# Designing a minibinder against an M67 family metallopeptidase

The target is an M67 family metallopeptidase from Emcibacteraceae.

Target sequence: MTLRVPRSCLDQIRAAGQDAYPLEACGLLIGRDGEVMQVVPADNISATPDKAFEVDPQTLIHWQKKLRGTGRCILGSYHSHPDHPAAPSGRDRVRITEDGQLWVILSVTPDGAGEINFFQAQEGDFAPLKVSVF

Starting binder sequence: MDERSLEIWRELFEKYGPEDYKDIFDLFKYFVQRRLGRKLSEEEAEELFEEYARENGIKDFRLKQ

Backbone model:
Amino acid sequence: MTLRVPRSCLDQIRAAGQDAYPLEACGLLIGRDGEVMQVVPADNISATPDKAFEVDPQTLIHWQKKLRGTGRCILGSYHSHPDHPAAPSGRDRVRITEDGQLWVILSVTPDGAGEINFFQAQEGDFAPLKVSVF
Amino acid sequence: MDERSLEIWRELFEKYGPEDYKDIFDLFKYFVQRRLGRKLSEEEAEELFEEYARENGIKDFRLKQ
Repeated sequence: MTLRVPRSCLDQIRAAGQDAYPLEACGLLIGRDGEVMQVVPADNISATPDKAFEVDPQTLIHWQKKLRGTGRCILGSYHSHPDHPAAPSGRDRVRITEDGQLWVILSVTPDGAGEINFFQAQEGDFAPLKVSVF
Repeated sequence: MDERSLEIWRELFEKYGPEDYKDIFDLFKYFVQRRLGRKLSEEEAEELFEEYARENGIKDFRLKQ
């Protein structure tokens, strides 16, 4: 029920969003069931990176191979919303294809990183997750 | 599939050998499903993947089944 997240991972997501502004930052969340263990930044290869994200497939396959047999996996992704709330957009909703994936959304403005919210994808929608920061 | 996407996938096939083609296929299926907004059967995904490989001149491709 409650996802455990290191504070350092939150700080890394904030920095990525600030560095990418006004483009959407994105990356991978790696860990085990119930706990994020690290975040990995990825290039946003979307054709419209100011309005959408697409994680670079080279980063995805690299980590899929690296994590095989280790007991850790890719839990899901994070991305930032420049000048918009940290909440799922209509674009985010139509792109859900796998249940159980973690979606982490950061709001970012020119003044810095704002709210970070955590969701789990379920049957074409997003279920908010409670988070315990450690 | 747009020109940026085609270049990225071609680079993956050049970087990885046959032992990785299953992983590349799984990733390809994931990306196509996101663009279509629906899940694909294994057979649908295989047909699309083989057509893509043929269009990009990738020979001797073989999925382990």

Nothing here rests on binding measurements; every structure and every effect is predicted.

## The binder's loops and first two helices

Should Asp2Glu + Tyr16Leu be adopted, the target is predicted to be held more weakly. Both changes fall in binder loops, one lengthening an acid and the other replacing an aromatic ring. Neither design settles into a reliable placement on the target, so contacts cannot explain the loss. The starting sequence remains the baseline.

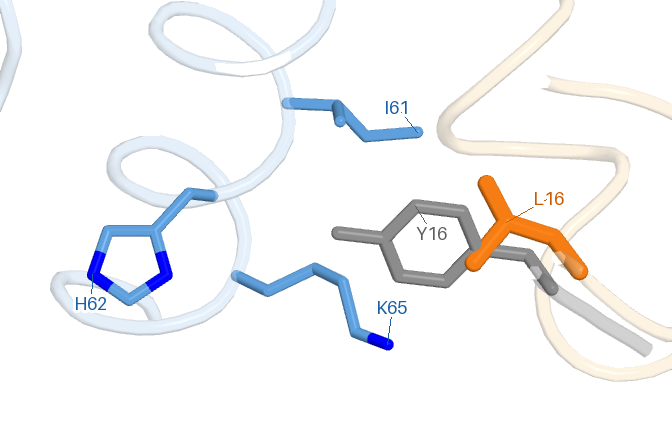
Tyr16Leu near target Ile61, His62 and Lys65, with the old side chain in gray, the new one in orange and target residues in blue. Throughout, dashed lines are the polar contacts of just the one model drawn; the discussion ignores those that don't recur across predictions.

Introduced into the baseline, Lys15Leu + Leu27Phe produces a predicted loss in binding. The pair removes a charge from helix 1 and adds bulk to helix 2. The binder's position is still uncertain, and neither change can be blamed individually. Both are dropped.

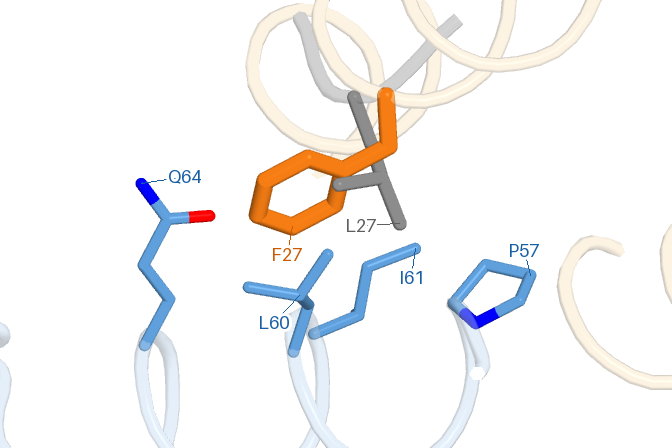
Leu27Phe beside target Pro57, Leu60, Ile61 and Gln64.

Per the model, Asp60Lys probably boosts affinity for the target. The binder now has a credible placement, yet Lys60, in a loop near its C-terminus, makes no lasting contact with the target. The charge reversal may act indirectly, through the binder's fold or overall charge. This candidate becomes the baseline.

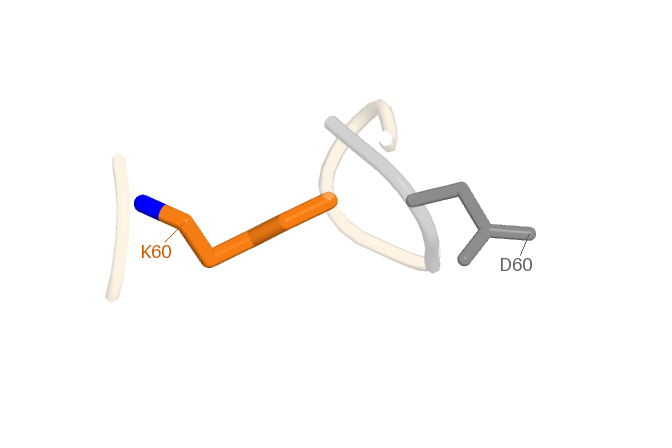
Asp60Lys, with no target residue near enough to draw.

Following Phe31Asp, the binder is expected to bind far less tightly. In the baseline, this helix 2 ring rests against target Glu54 and Pro57; with aspartate, the binder no longer docks convincingly. The likely cost is twofold: a broad nonpolar surface disappears, and a negative charge arrives beside an acidic target residue. Phe31 stays.

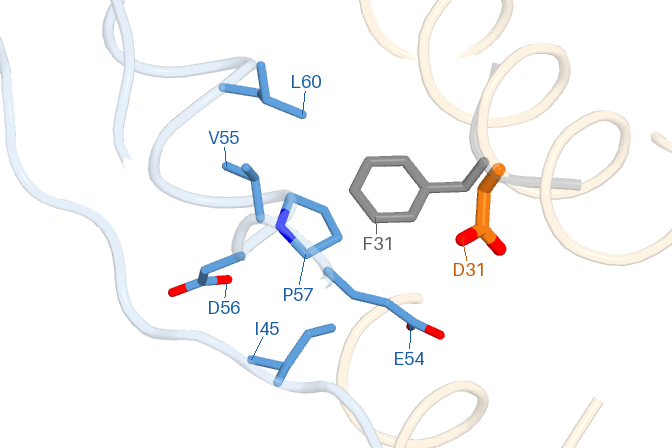
Phe31Asp among target Ile45, Glu54, Asp56, Pro57 and Leu60.

Should Asp26Glu + Tyr52Phe be adopted, the target is predicted to be held about equally tightly. Neither binder position, in helices 2 and 3 respectively, touches the target consistently before or after. Conservative changes without a partner plausibly have little to alter, and the baseline stands.

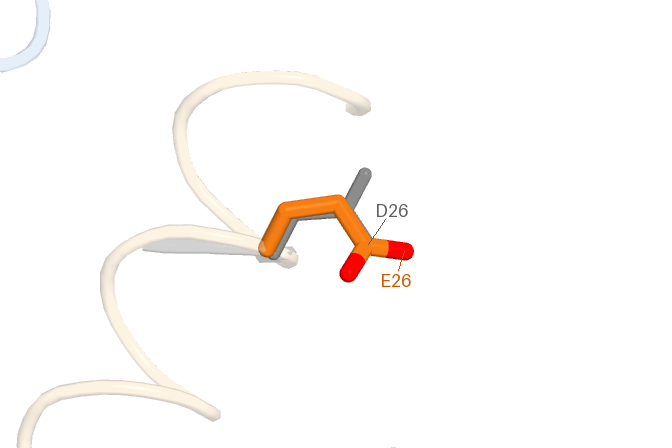
Asp26Glu, with no target residue within drawing range.

Introduced into helix 1, Ser5Val lowers predicted binding. The serine only grazes target Ile45, and with valine the docking becomes uncertain. A greasy side chain might seem a good match for isoleucine, but valine branches at its beta carbon, close to the backbone, and may sit poorly in this helix. The serine is kept.

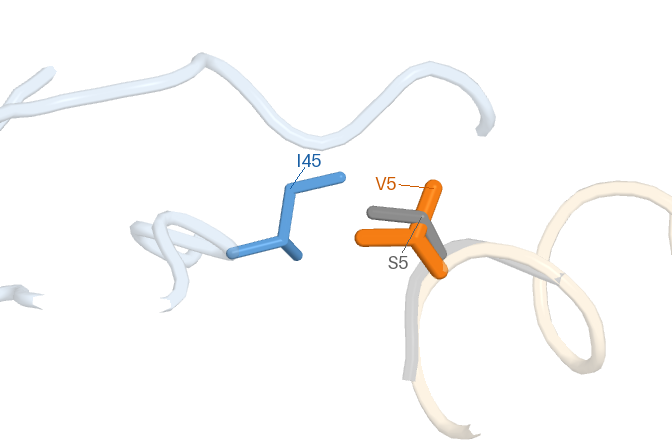
Ser5Val next to target Ile45.

Per the model, Arg35Pro probably lowers affinity. The binder's arginine has no persistent target partner, yet replacing it leaves the whole placement in doubt. Proline lacks the backbone NH needed for helical hydrogen bonding, so distortion of helix 2 is a reasonable explanation. The change is set aside.

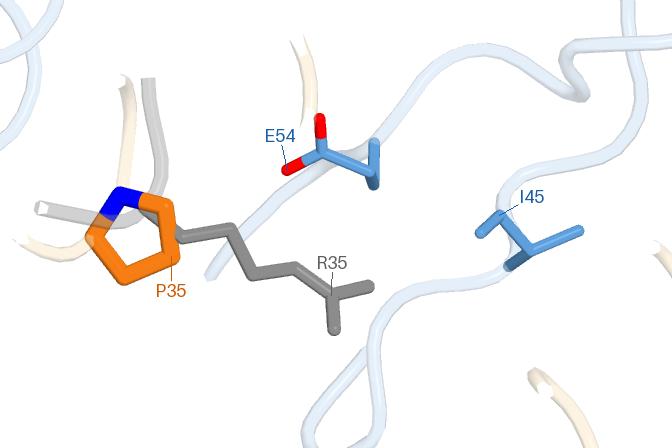
Arg35Pro near target Ile45 and Glu54.

## Around target Thr97, Ile45 and Gln58

Following Tyr30Asn, the binder is expected to bind more tightly. The tyrosine in helix 2 leans on target Leu60, whereas the asparagine meets target Thr97. Binder Leu27 also loses its packing with target Pro57, as does binder Gln33 with Thr97. These losses make the gain hard to read from contacts, though a polar side chain may suit this spot better than a bulky ring. Asn30 enters the baseline.

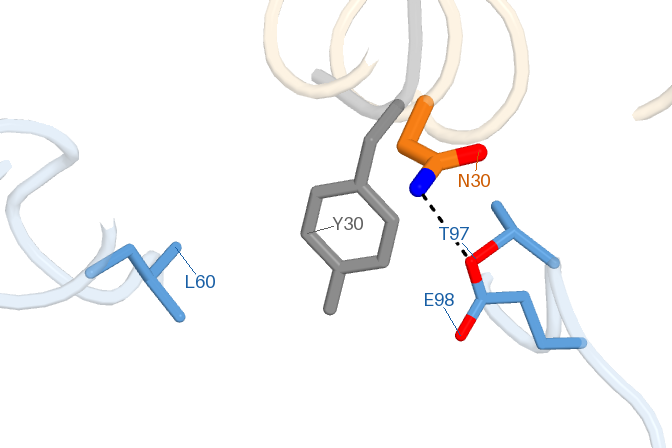
Tyr30Asn with target Leu60, Thr97 and Glu98.

Should Arg4Lys be adopted, the predicted hold on the target stays about the same. In helix 1, the arginine brushes target Ile45 and Ser46, while the lysine brushes Asn44. The charge is conserved and one faint contact replaces another, which fits the neutral result. Arg4 remains.

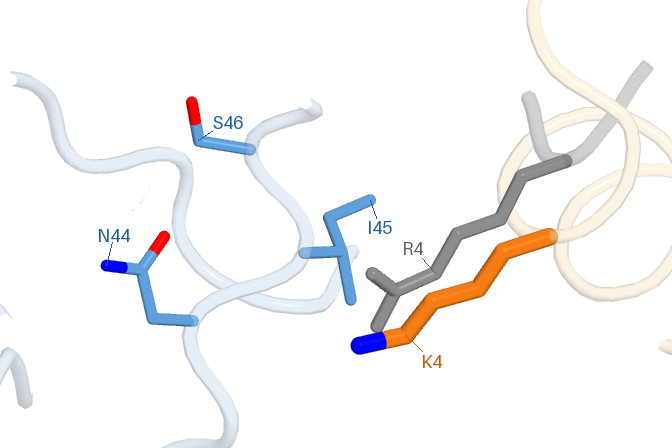
Arg4Lys alongside target Asn44, Ile45 and Ser46.

Introduced into the baseline, Glu11Asp produces essentially no net change in predicted binding. The glutamate in helix 1 just reaches target Gln58, and the shorter aspartate falls out of regular contact. That touch appears to contribute little in this baseline, which keeps Glu11.

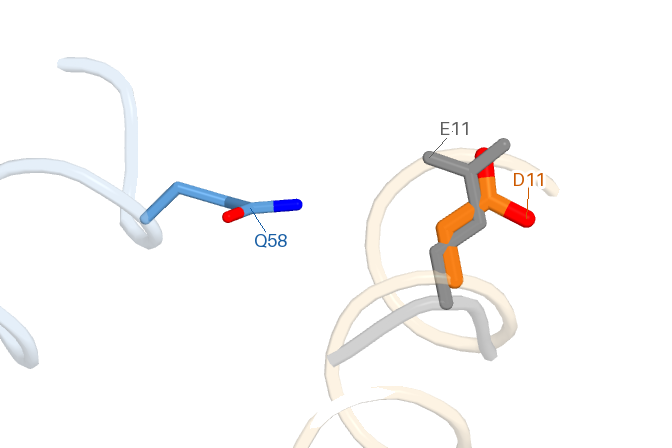
Glu11Asp near target Gln58.

## Helix 2 along the target surface

Per the model, Phe31Ile probably lowers affinity. Isoleucine still lies against target Glu54, and binder Leu27 even regains its contact with target Pro57, so the contacts do not show an obvious loss. Taken with the aspartate result, this suggests that position 31 benefits from a large, flat ring and that hydrophobicity alone is insufficient. The phenylalanine is retained.

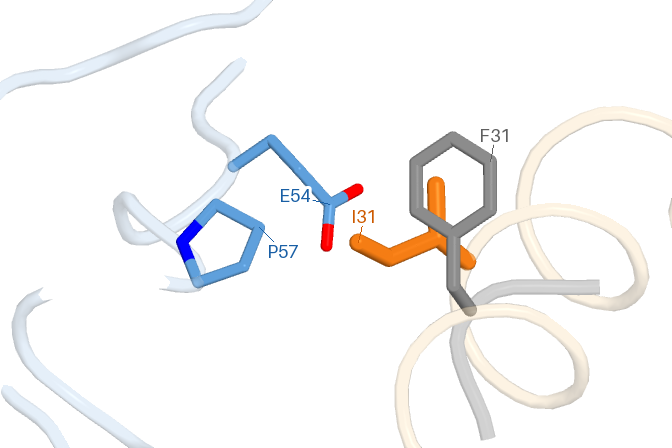
Phe31Ile beside target Glu54 and Pro57.

Following Asp20Phe, the binder is expected to bind less tightly. The aspartate in helix 2 sits against target Lys65 and forms a salt bridge, a pairing of opposite charges. Phenylalanine spreads across target Ile61, Lys65 and Arg68 but cannot pair with a charge, and binder Tyr16 loses touch with Lys65. Wider contact apparently fails to repay the lost attraction on this basic patch, so Asp20 stays.

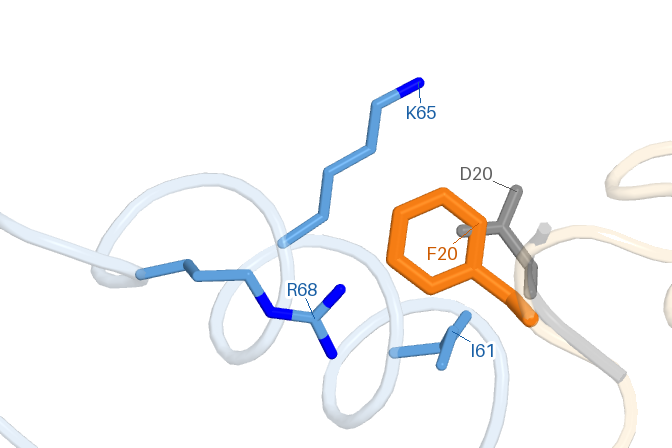
Asp20Phe facing target Ile61, Lys65 and Arg68.

Should Gln33Met be adopted, the target is predicted to be held about as tightly as before. Methionine turns a glancing contact between helix 2 and target Thr97 into closer packing. Extra nonpolar contact seems to be worth little here, and the baseline is unchanged.

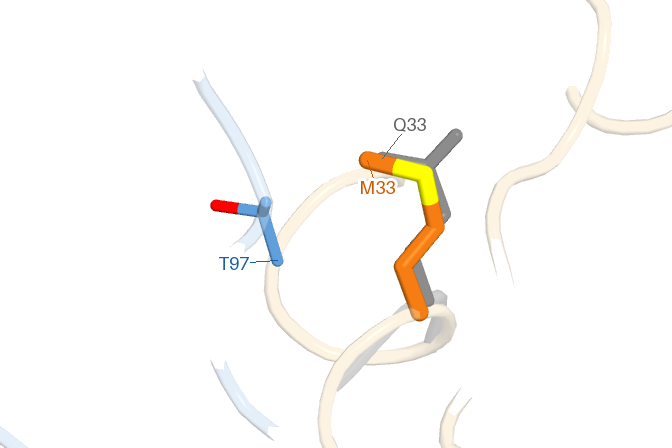
Gln33Met next to target Thr97.

Introduced into the baseline, Leu27Val + Asn30Lys produces a predicted gain in binding. Valine keeps leucine's contacts with target Leu60 and Ile61 and adds Pro57. Lysine stays against target Thr97 and extends to a salt bridge with Glu98. Elsewhere, binder Asp23 gains a hydrogen bond to target Gln64 and binder Phe31 meets Pro57, while binder Tyr16 parts from target Lys65.

The smaller valine may let helix 2 settle more snugly while the lysine supplies a complementary charge. Because the changes arrive together, their contributions cannot be separated. Both are carried forward.

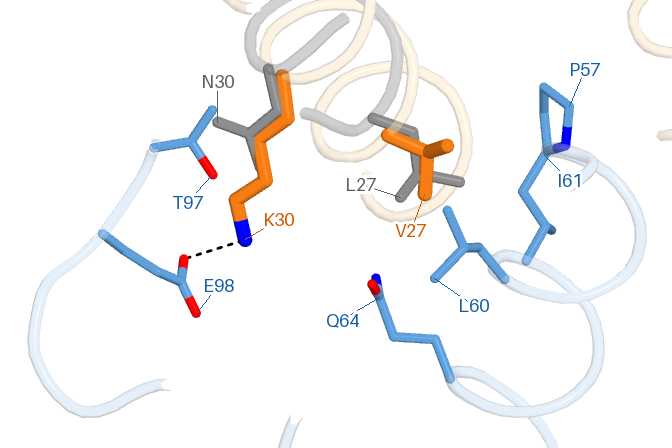
Leu27Val + Asn30Lys with target Pro57, Leu60, Ile61, Gln64, Thr97 and Glu98.

## The target's Ile45 loop and the helix bearing Ile61

Per the model, Arg4Lys, tried on this newer baseline, probably leaves affinity about where it is. The binder's arginine now packs against target Ile45 and hydrogen-bonds to its backbone, whereas lysine makes only light contact. Even losing that bond has little apparent cost, perhaps because water competes for it. Arg4 again remains.

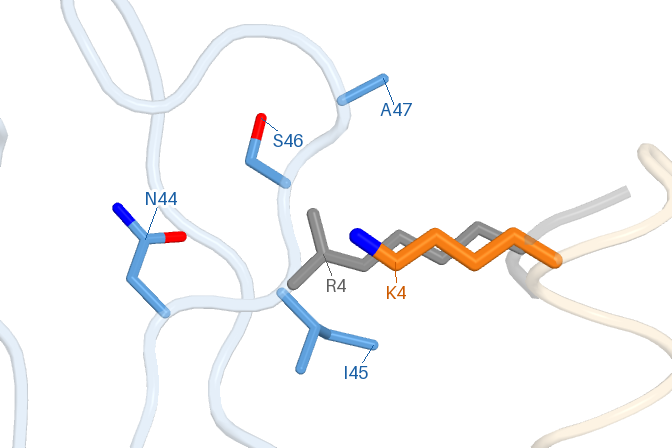
Arg4Lys by target Asn44, Ile45, Ser46 and Ala47.

Following Ile24Val, the binder is expected to bind more tightly. The isoleucine in helix 2 scarcely meets target Ile61, but valine, one carbon smaller, nestles against it. Trimming the side chain may allow the two nonpolar surfaces to fit more closely. Val24 joins the baseline.

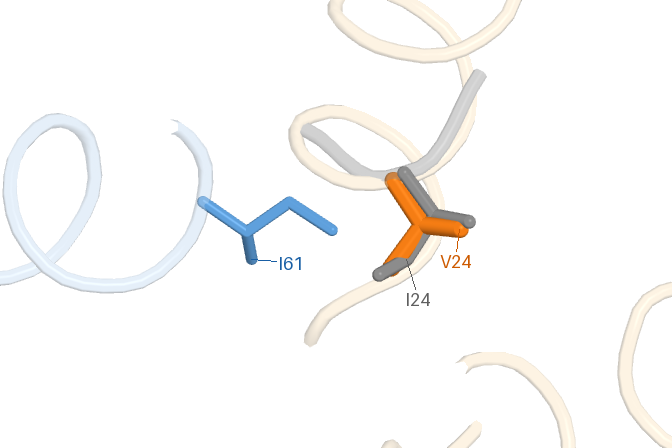
Ile24Val opposite target Ile61.

Should Tyr16Phe be adopted, the predicted hold on the target is about equal. Either ring in this binder loop rests on target Ile61, suggesting that the hydroxyl is dispensable. Binder Arg4 picks up a backbone hydrogen bond to target Ile45 and contact with Ala47. Meanwhile, binder Ile8 loses target Ile45 and Pro57, and binder Phe31 loses Ile45. These shifts may offset one another, and Tyr16 stays.

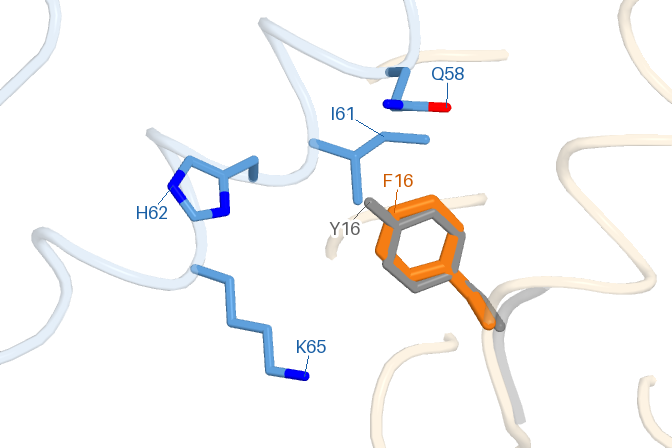
Tyr16Phe among target Gln58, Ile61, His62 and Lys65.

Introduced into the baseline, Leu12Ala + Arg35Gln produces a gain in predicted binding. In helix 1, leucine's packing against target Pro57 and Gln58 gives way to alanine's light touch on Gln58 and Ile61. In helix 2, glutamine hydrogen-bonds to target Glu54, where arginine had no regular partner. Binder Arg4 gains the Ile45 backbone bond and the Ala47 contact, while binder Phe31 leaves Ile45.

Glutamine, unlike the earlier proline, is comfortable in a helix, and alanine may give helix 1 room to adjust. Neither is tested alone, so the credit belongs to the pair, and both are kept.

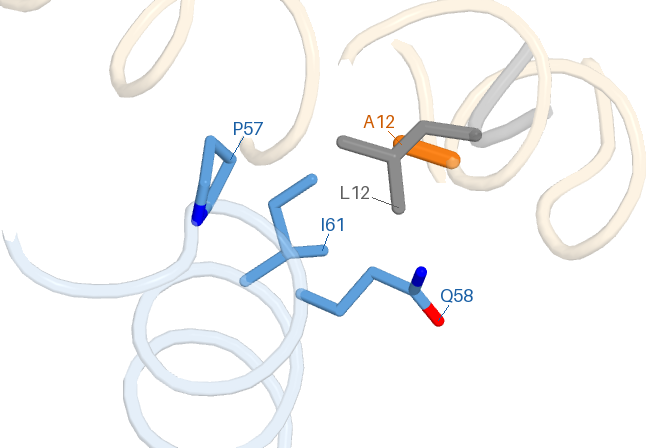
Leu12Ala near target Pro57, Gln58 and Ile61.

## What this target wants from a binder

The best design overall carries Leu12Ala + Ile24Val + Leu27Val + Tyr30Lys + Arg35Gln + Asp60Lys. It is predicted to bind far better than the starting sequence, and its interface is modelled with confidence.

Final binder sequence: MDERSLEIWREAFEKYGPEDYKDVFDVFKKFVQRQLGRKLSEEEAEELFEEYARENGIKKFRLKQ

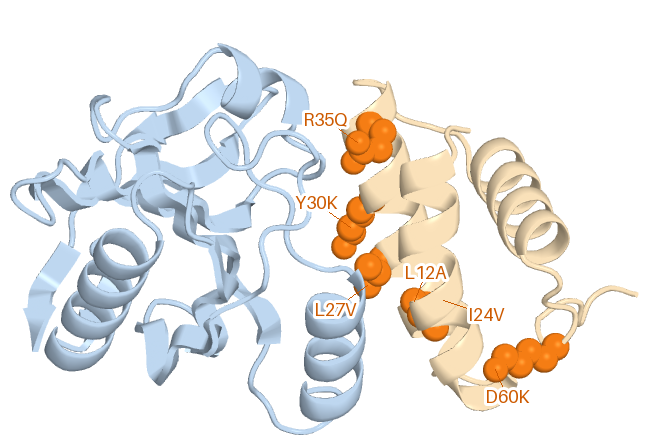
The whole final complex, with the target in pale blue, the binder in pale orange and side chains that differ from the start as orange spheres.

The predictions favor a closely fitted nonpolar center over target Pro57, Leu60 and Ile61. Binder Ile8, Trp9, Tyr16, Val24 and Val27 cover this patch. Compact side chains suit position 24 and, in paired changes, positions 12 and 27. Position 16 accepts either ring tried, while position 31, against target Glu54, does best with phenylalanine.

Around that center, the predictions favor matching charges and hydrogen bonds. Acidic binder residues face the target's basic side: Asp20 pairs with Lys65 and Asp23 with Arg68, and both Asp23 and Asp26 hydrogen-bond to Gln64. Farther along helix 2, basic binder residues face target acids, Lys30 pairing with Glu98 and Arg34 with Glu54, which also accepts a hydrogen bond from binder Gln35. Binder Lys22 and Arg34 lie near like charges, target Arg68 and Arg95 respectively, at an untested cost.

Helix 1 adds hydrogen bonds from Arg4 to the backbone of target Ile45 and Ser46 and from Glu11 to Gln58, although both binder positions tolerated conservative changes in earlier baselines. Away from the interface, lysine is favored over aspartate at binder position 60.

The predictions argue against an acid or isoleucine at binder position 31, a ring in place of Asp20, a bulky tyrosine at 30, valine at 5 and proline at 35. On this surface, they reward fit and charge pairing more reliably than added contact.